# Changing a nanobody's interface with ferrous iron transport protein A

The target was ferrous iron transport protein A from Sphaerisporangium, or possibly one domain of it: MEYTVKVRRGVDAEAWGMRIGIRRFTGGDGPRAVLLGVRAAGAAEPEAFLLGPGESAEAGGRVLVVREIAAEHVLVASEGEPWPGAGTEPPA

The starting binder was a nanobody of 120 residues: QVQLQESGGGLVQAGGSLRLSCAASGSTFSLPNMGWYRQAPGKQRELVAHSNRNGGTYYADSVKGRFTISRDNAKNTVYLQMNSLKPEDTAVYYCNALRLTPSGGLSEYWGQGTQVTVSS

Computed backbone of the complex, before any changes:
């Protein structure tokens, strides 16, 4: 089942065993793109992805999809609960 | 020192094609994210296409279906195949590369640019 996590500008989110943050917004005359930084648990290095709406990347053995790019956040989707055992709420 | 070298620009008639290349040198680390920006006179530099190592590709709406980005990771080289060129595509095209450091800082590299001119 697909779940969606809001990642806000300036605040890294923890979800799916990963730390996900916005590095910047970018784009031309079309839809905005977002540069995400992602570090999976145990990863030696973070990875960066420049994605527009509906585009995906693979990190930590899972697919992340950018569902929406808004002014101060993005919606990131993946299969499985973002915080197992904590319902849909992020950890503190 | 990381250097990005563009090639393949030039003058072409509308409806024609060009293939741009950008080779990275001087790096002791991989450059997982490479792409192309362009800047026309009097306009802001805009993202044209970007290739993520483990993800999808991004295209600006104005070039979708006409431009194709590809890469050769063994050579740290990215390509932009530009088909069905229009006068509106006239610009200096810049190669760009991105990397996050182990500490999470962003490193960004730019080429010097290559001119593409599309005549009507």
């Amino acid at each position: 089942m697909e779940y969606t996590v809001k990642v806000r500008r300036g605040v890294d989110a923890e979800a799916w065993g990963m730390r996900i943050g916005i590095r910047r917004f970018t784009g031309g005359d079309g839809p905005r793109a977002v540069l995400l930084g992602v570090r999976a648990a145990g990863a030696a290095e973070p990875e960066a992805f420049l994605l527009g709406p509906g585009e995906s990347a693979e990190a930590g053995g899972r697919v992340l999809v950018v569902r929406e790019i808004a002014a101060e956040h993005v919606l990131v989707a993946s299969e499985g609960e973002p915080w197992p055992g904590a319902g849909t709420e992020p950890p503190a | 020192q990381v250097q990005l070298q563009e090639s393949g620009g030039g003058l072409v008639q509308a409806g024609g094609s060009l293939r741009l290349s950008c080779a990275a040198s001087g790096s002791t680390f991989s450059l997982p994210n490479m792409g192309w920006y362009r800047q026309a006179p009097g306009k802001q530099r805009e993202l044209v296409a970007h290739s993520n190592r483990n993800g999808g590709t991004y295209y600006a709406d104005s070039v979708k279906g006409r431009f194709t980005i590809s890469r050769d990771n063994a050579k740290n080289t990215v390509y932009l195949q530009m088909n069905s060129l229009k006068p509106e595509d006239t610009a200096v095209y810049y190669c760009n590369a991105l990397r996050l450091t182990p500490s999470g800082g962003l490193s960004e590299y730019w080429g010097q640019g290559t001119q593409v001119t599309v005549s009507s």

Residues are numbered sequentially along each chain, without an antibody numbering scheme. Every structure and outcome here was computed with a model, and none was measured.

The site lay on strands and adjoining loops of the target, where nonpolar Ala33, Leu35, Ala48, Phe49 and Leu50 were accompanied by charged Arg23, Arg24, Arg39, Glu45 and Glu47. The nanobody met it with all three binding loops, CDR1 to CDR3, and part of its framework. Each design was made from the best one so far, called the template.

## Design 1: H50R, R53E, G55R and L98F

H50R, R53E and G55R in CDR2, with L98F in CDR3, were strongly disfavored by the calculation. In the template, the binder's His50 and Leu98 lay against target Leu50 and Leu35, its Arg53 formed a salt bridge with target Glu47, and its Gly55 had no steady partner. The variant could not be placed reliably. Reversing the charge at 53 may have repelled Glu47, but no change was isolated.

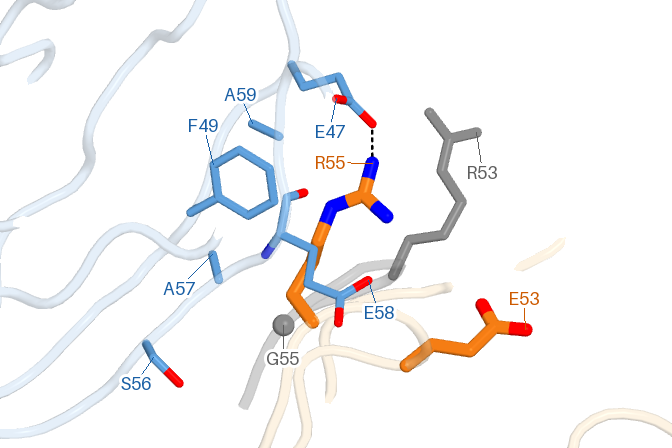
G55R and R53E, with old side chains in gray, new ones in orange, and target residues including Glu47, Phe49 and Glu58 in blue. Only one of the repeated predictions is pictured each time, with dashes for its possible hydrogen bonds; the text counts only contacts that most of the models share.

## Design 2: N33Y

With N33Y in CDR1, the design scored far below the template. Binder Asn33 had made a hydrogen bond to the backbone of target Ala48, and with tyrosine no dependable binding geometry emerged. A short amide that reaches the target's backbone probably leaves little room for a large ring.

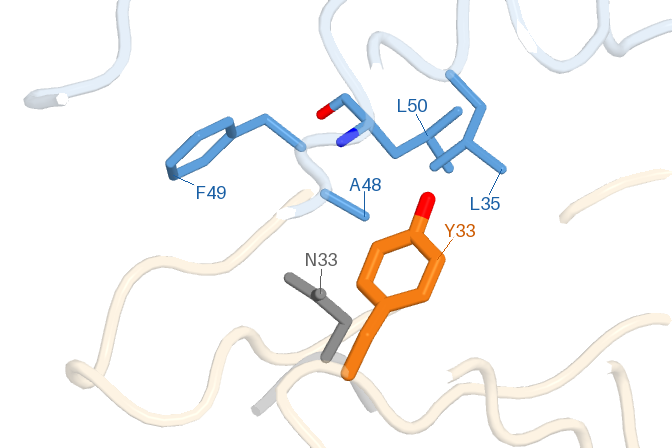
N33Y beside target Leu35, Ala48, Phe49 and Leu50.

## Design 3: N52W, Y59K, P102D and E108Q

Combining N52W and Y59K in CDR2 with P102D and E108Q in CDR3 was predicted to diminish binding greatly. Binder Asn52 had touched target Phe49 and bonded to the backbone of target Leu50, while binder Tyr59 only grazed target Glu55. Binder Pro102 had met target Arg39 and Glu45, and binder Glu108 had paired with target Arg24. The new complex was too uncertain to show which disturbance mattered most.

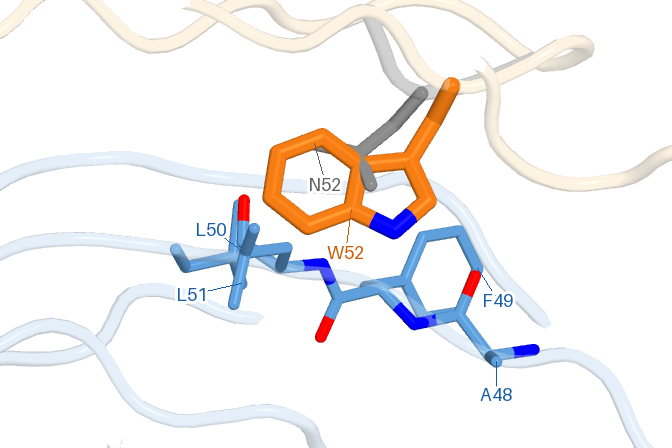
N52W laid onto the template's pose, with target Ala48, Phe49, Leu50 and Leu51.

## Design 4: L100Q

The modelled interface deteriorated with L100Q in CDR3. Leucine had rested against target Arg23, Pro46, Glu47 and Ala48, and glutamine kept all of these except Arg23. Arginine has a nonpolar stem, so this patch may suit a branched hydrocarbon better than a polar amide.

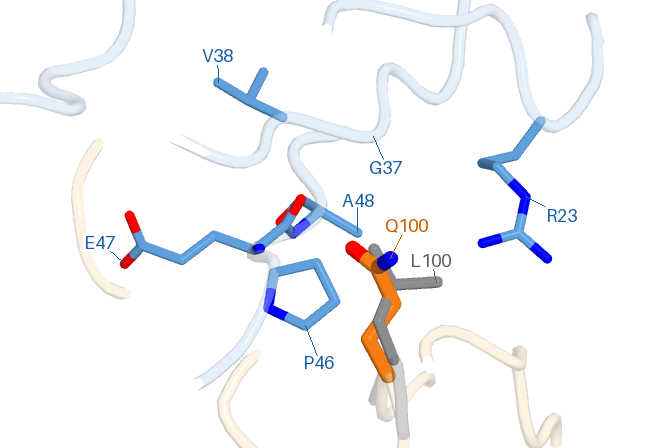
L100Q among target Arg23, Pro46, Glu47 and Ala48.

## Design 5: N52L

The calculation disfavored N52L in CDR2. Asparagine had lain against target Phe49 and formed a hydrogen bond to the backbone of target Leu50, whereas leucine merely brushed Leu50. Although similar in size, the nonpolar side chain reproduced neither interaction.

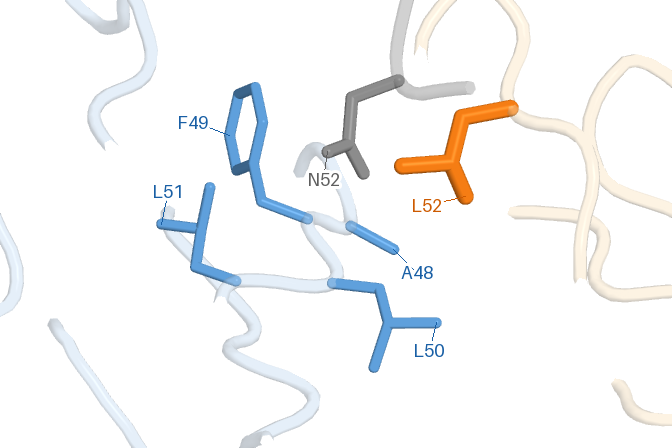
N52L next to target Phe49 and Leu50.

## Design 6: L106F

L106F in CDR3 scored below the template. Both side chains contacted target Leu35. Elsewhere, binder Asn33 gained packing against target Ala48, and binder Ser62 a hydrogen bond to target Asp29. These contacts did not explain the decline.

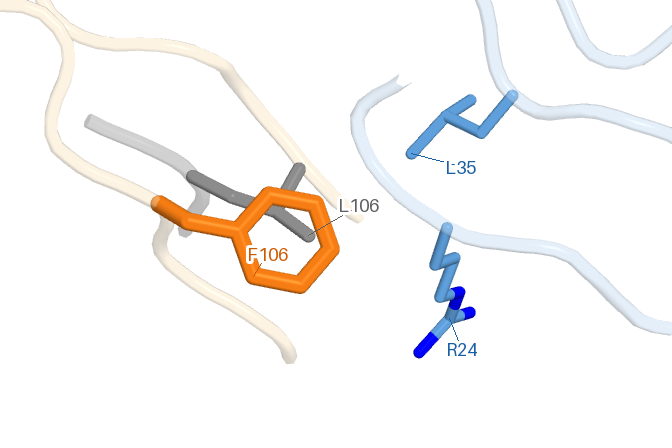
L106F with target Arg24 and Leu35.

## Design 7: N54H, Y59W, L100S and E108R

With N54H and Y59W in CDR2 and L100S and E108R in CDR3, the modelled interface deteriorated sharply. The binder's Asn54 had touched target Glu58, and its Tyr59 had just reached target Glu55. No trustworthy placement was found for the variant. Plausibly, serine was too small to cover the patch around target Pro46, and arginine repelled target Arg24, the former salt-bridge partner of binder Glu108.

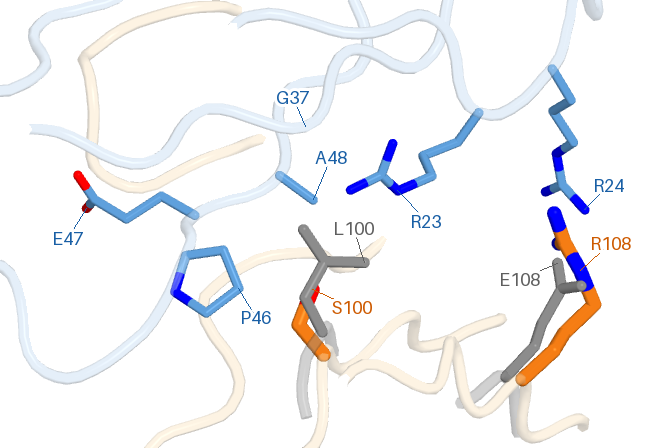
L100S and E108R laid onto the template's pose, near target Arg23, Arg24 and Pro46.

## Design 8: S103T

S103T in CDR3 scored about level with the template and was not kept. Serine and threonine both made only glancing contact with target Arg39, so the extra methyl group apparently added little. Binder Asp61, in the framework, lost its contact with target Pro31 at no evident cost.

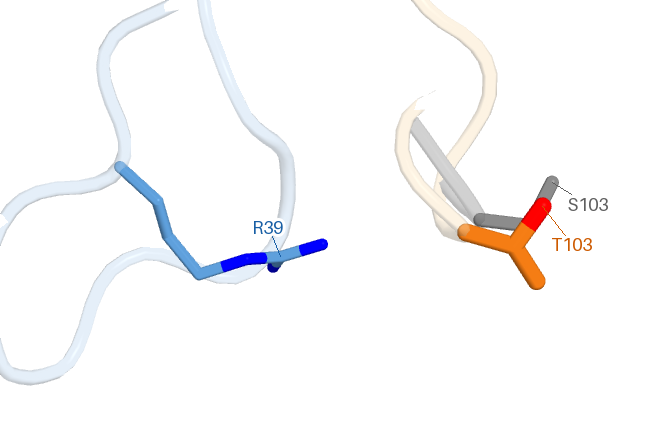
S103T near target Arg39.

## Design 9: N54R

N54R in CDR2 was predicted to boost binding, and this design became the template. Asparagine had leaned against target Glu58. Arginine formed a salt bridge with target Glu47, while its backbone made a hydrogen bond to that of Glu58. Binder Arg53 lost its own bridge to Glu47, so the acid had exchanged partners. The gain may have come from better pairing geometry, the backbone bond, or both.

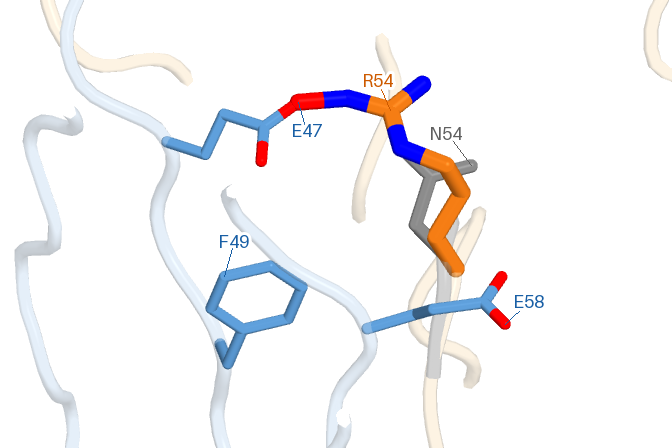
N54R with target Glu47, Phe49 and Glu58.

## Design 10: T101S

T101S in CDR3 was disfavored by the calculation. Either residue only skimmed target Pro46, and binder Leu47 gained contact with target Thr26. The contacts offered no clear cause, although threonine's branched side chain may have helped to shape the loop.

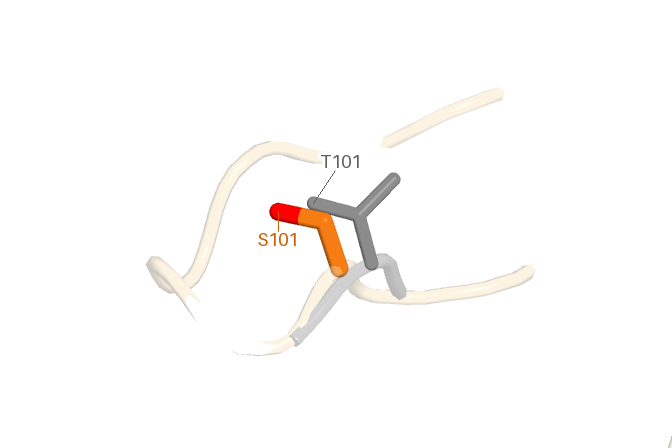
T101S, with no target residue close enough to be drawn.

## Design 11: L106F

Made on the template carrying N54R, L106F was predicted to diminish binding greatly. Leucine had contacted target Leu35, but the ring lay against target Arg23. Binder Tyr37 gained a hydrogen bond to target Thr26, while binder Asn52 left target Phe49 and the binder's Arg54 and Gly56 lost backbone bonds to target Glu58 and Ser56. Extra bulk in CDR3 thus seemed to unsettle CDR2.

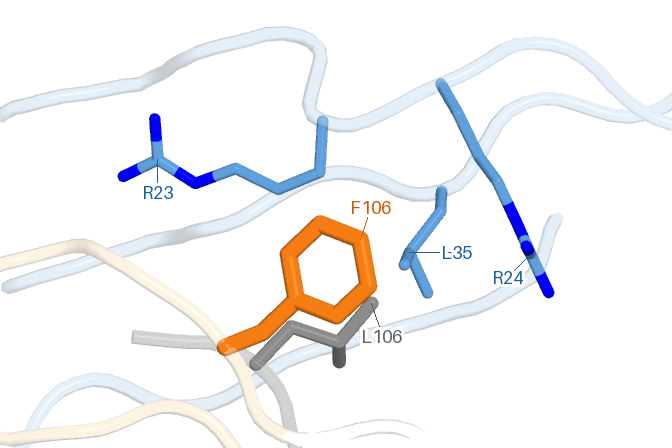
L106F beside target Arg23, Arg24 and Leu35.

## Design 12: N52G

The design with N52G in CDR2 scored below the template. Glycine, lacking a side chain, kept neither the contact with target Phe49 nor the bond to target Leu50. The effects spread: binder Leu47 traded target Leu50 for Gly27, binder Tyr58 left target Gly52, and binder Gly104 lost its backbone bond to target Arg23.

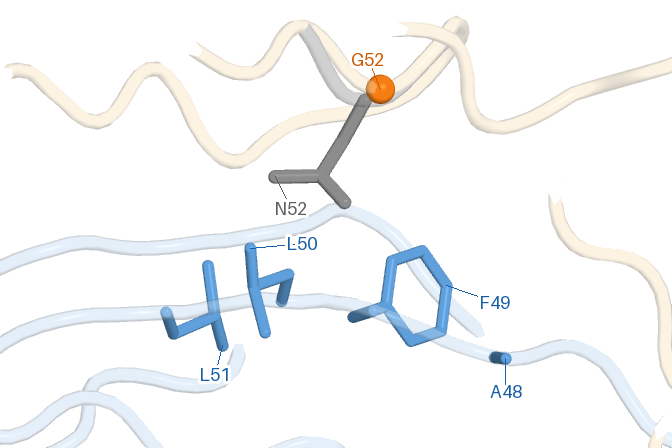
N52G facing target Phe49 and Leu50.

## Design 13: N52D

The modelled interface improved with N52D in CDR2, and the change was carried forward. Aspartate stayed against target Phe49 but gave up the hydrogen bond to target Leu50. The binder's Asn33, Arg54 and Tyr58 gained packing against target Ala48, Phe49 and Leu50, respectively. CDR2 lost its backbone bonds to target Ser56 and Glu58, and its contact with target Gly52.

Aspartate closely matches asparagine in shape. Since leucine and glycine had both lost Phe49, a short polar side chain that kept this contact seemed more important than the hydrogen bond.

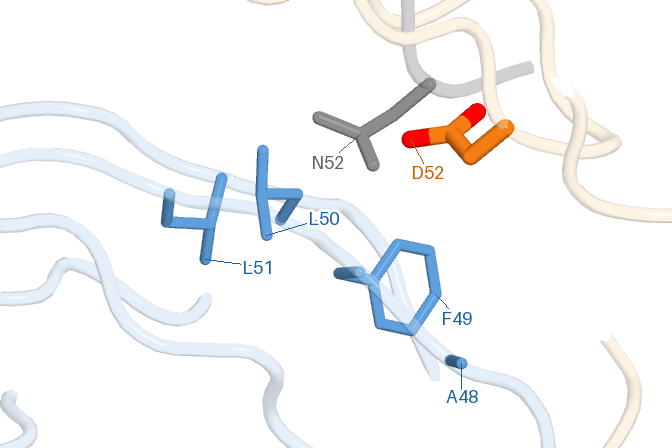
N52D alongside target Ala48, Phe49 and Leu50.

## Design 14: T28G, P32Y, M34L and T101S

T28G, P32Y and M34L in CDR1, with T101S in CDR3, were favored by the calculation, and all entered the template. The CDR1 positions had no lasting target contact before or after. Binder Ser101 grazed target Glu45 and Pro46, where threonine had grazed only Pro46. The binder's Leu47 and Leu106 lost packing against target Leu50 and Leu35.

The contacts did not account for the gain. T101S alone had been disfavored on an earlier template, which suggested an indirect effect of CDR1 without singling out any change.

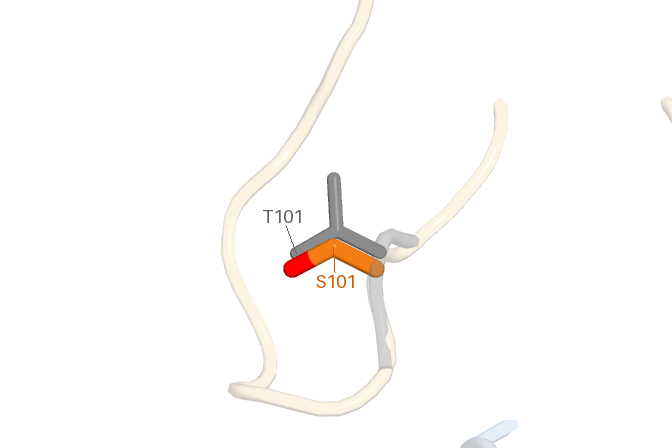
T101S, shown without target residues because none lay near enough.

## Design 15: Y58L, L98F, S101D and G104R

Y58L in CDR2, together with L98F, S101D and G104R in CDR3, scored far below the template. Binder Tyr58 had covered target Ala33 and Leu50, whereas leucine scarcely reached target Ala33 and Glu55. Binder Phe98 still met target Leu35, but the binder's Asp101 and Arg104 had no steady partners, and the backbone bond from 104 to target Arg23 was gone.

The nanobody also shifted. Its Asn33 left target Ala48 and its Arg53 lost packing against target Glu47, while its Glu46 gained a bond to the backbone of target Gly30. No single change could be held responsible.

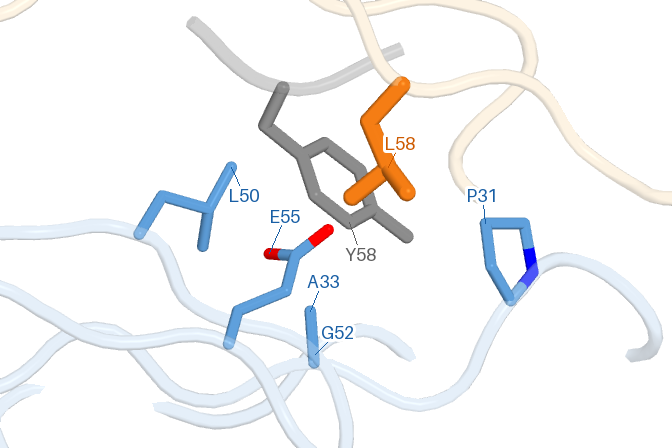
Y58L among target Ala33, Leu50, Gly52 and Glu55.

## Design 16: Y58L, L98F, L100R and S101A

The calculation strongly disfavored Y58L in CDR2 combined with L98F, L100R and S101A in CDR3. The binder's Tyr58, Leu98 and Leu100 had supplied much of its nonpolar contact, and its Ser101 very little. The variant's position was too uncertain to assign new contacts. One possible cost was the positive charge at 100, where leucine had touched target Arg23.

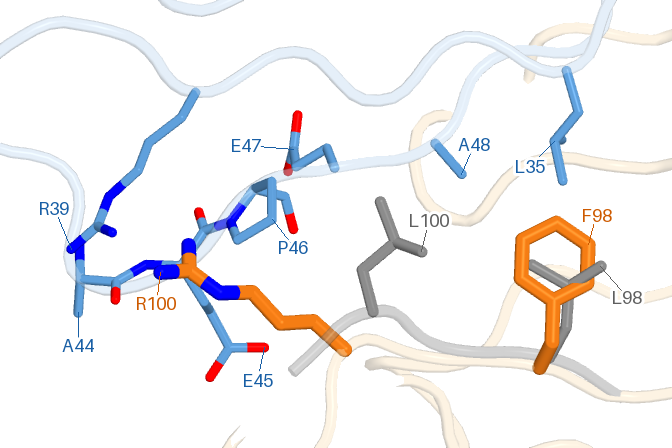
L100R and L98F laid onto the template's pose, with target Leu35, Arg39, Pro46 and Ala48.

## Design 17: L106Y

L106Y in CDR3 was predicted to diminish binding. In this template leucine only brushed target Arg24 and Leu35. Tyrosine settled against target Arg23, and the binder's Arg54 and Leu100 gained packing against target Glu47. As with phenylalanine, new contacts brought no benefit, suggesting that an aromatic ring fitted this position poorly.

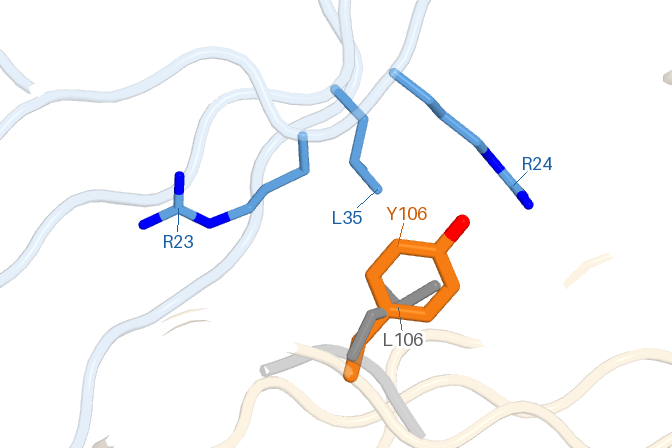
L106Y near target Arg23, Arg24 and Leu35.

## Design 18: R53F, Y58W, L98F and L100F

The modelled interface deteriorated severely with R53F and Y58W in CDR2 and L98F and L100F in CDR3. R53F removed a charge that paired with target Glu47 in this template. The other changes enlarged side chains already fitted against target Ala33, Leu50, Leu35 and the Pro46 patch. Crowding was plausible, but no reliable arrangement emerged to confirm it.

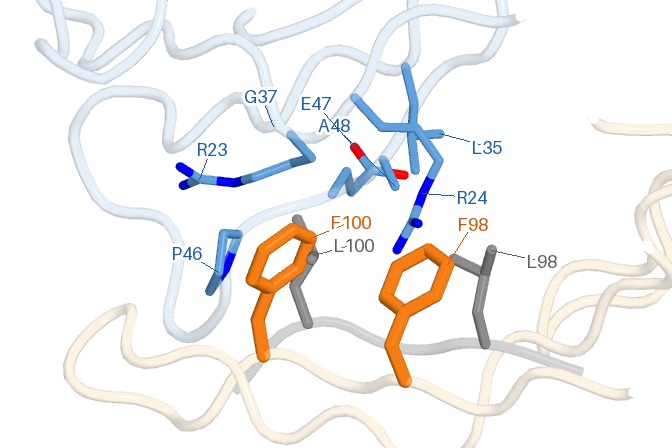
L100F and L98F with target Arg23, Leu35, Pro46 and Ala48.

## The final design

Design 14 was the best overall and scored far above the start, with a confidently predicted interface. It carried T28G, P32Y, M34L, N52D, N54R and T101S.

Its sequence was: QVQLQESGGGLVQAGGSLRLSCAASGSGFSLYNLGWYRQAPGKQRELVAHSDRRGGTYYADSVKGRFTISRDNAKNTVYLQMNSLKPEDTAVYYCNALRLSPSGGLSEYWGQGTQVTVSS

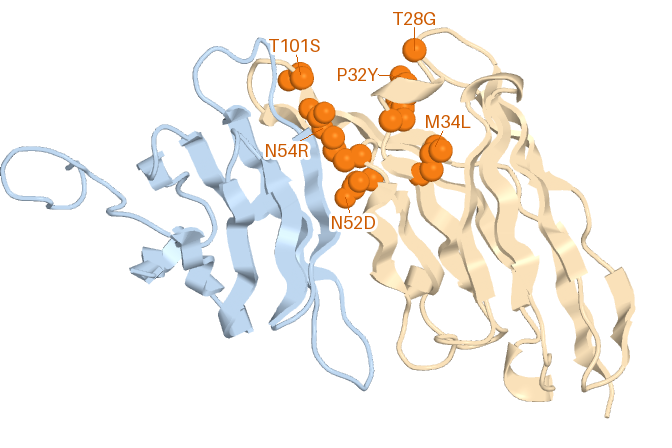
The whole final complex, with the target in pale blue, the binder in pale orange, and side chains that differ from the start as orange spheres.

## What this target wants from a binder

In CDR2, the predictions favored arginine at 54, which in the final design shared target Glu47 with binder Arg53. At binder position 52 they favored a short polar residue against target Phe49, with aspartate ahead of asparagine. At binder position 33, asparagine bonded to the backbone of target Ala48 was far preferred to tyrosine.

Nonpolar contact came from the binder's His50 and Tyr58 on target Leu50, its Leu98 on target Leu35, and its Leu100 among target Arg23, Pro46 and Ala48. The binder's Arg99 and Glu108 complemented the charges of target Glu45 and Arg24, and the backbones of its Pro102 and Gly104 bonded to target Arg39 and Arg23. Of these binder residues only Leu100 was changed alone, so the case for keeping the others rests on their contacts and on combined changes.

The predictions argued against leucine or glycine at binder position 52, glutamine at 100, and aromatic rings at 33 or 106. Every design that replaced several well-engaged residues at once was strongly disfavored. Overall, the calculation favored preserving the compact nonpolar contacts and charge pairs while adjusting CDR2 near target Glu47 and Phe49.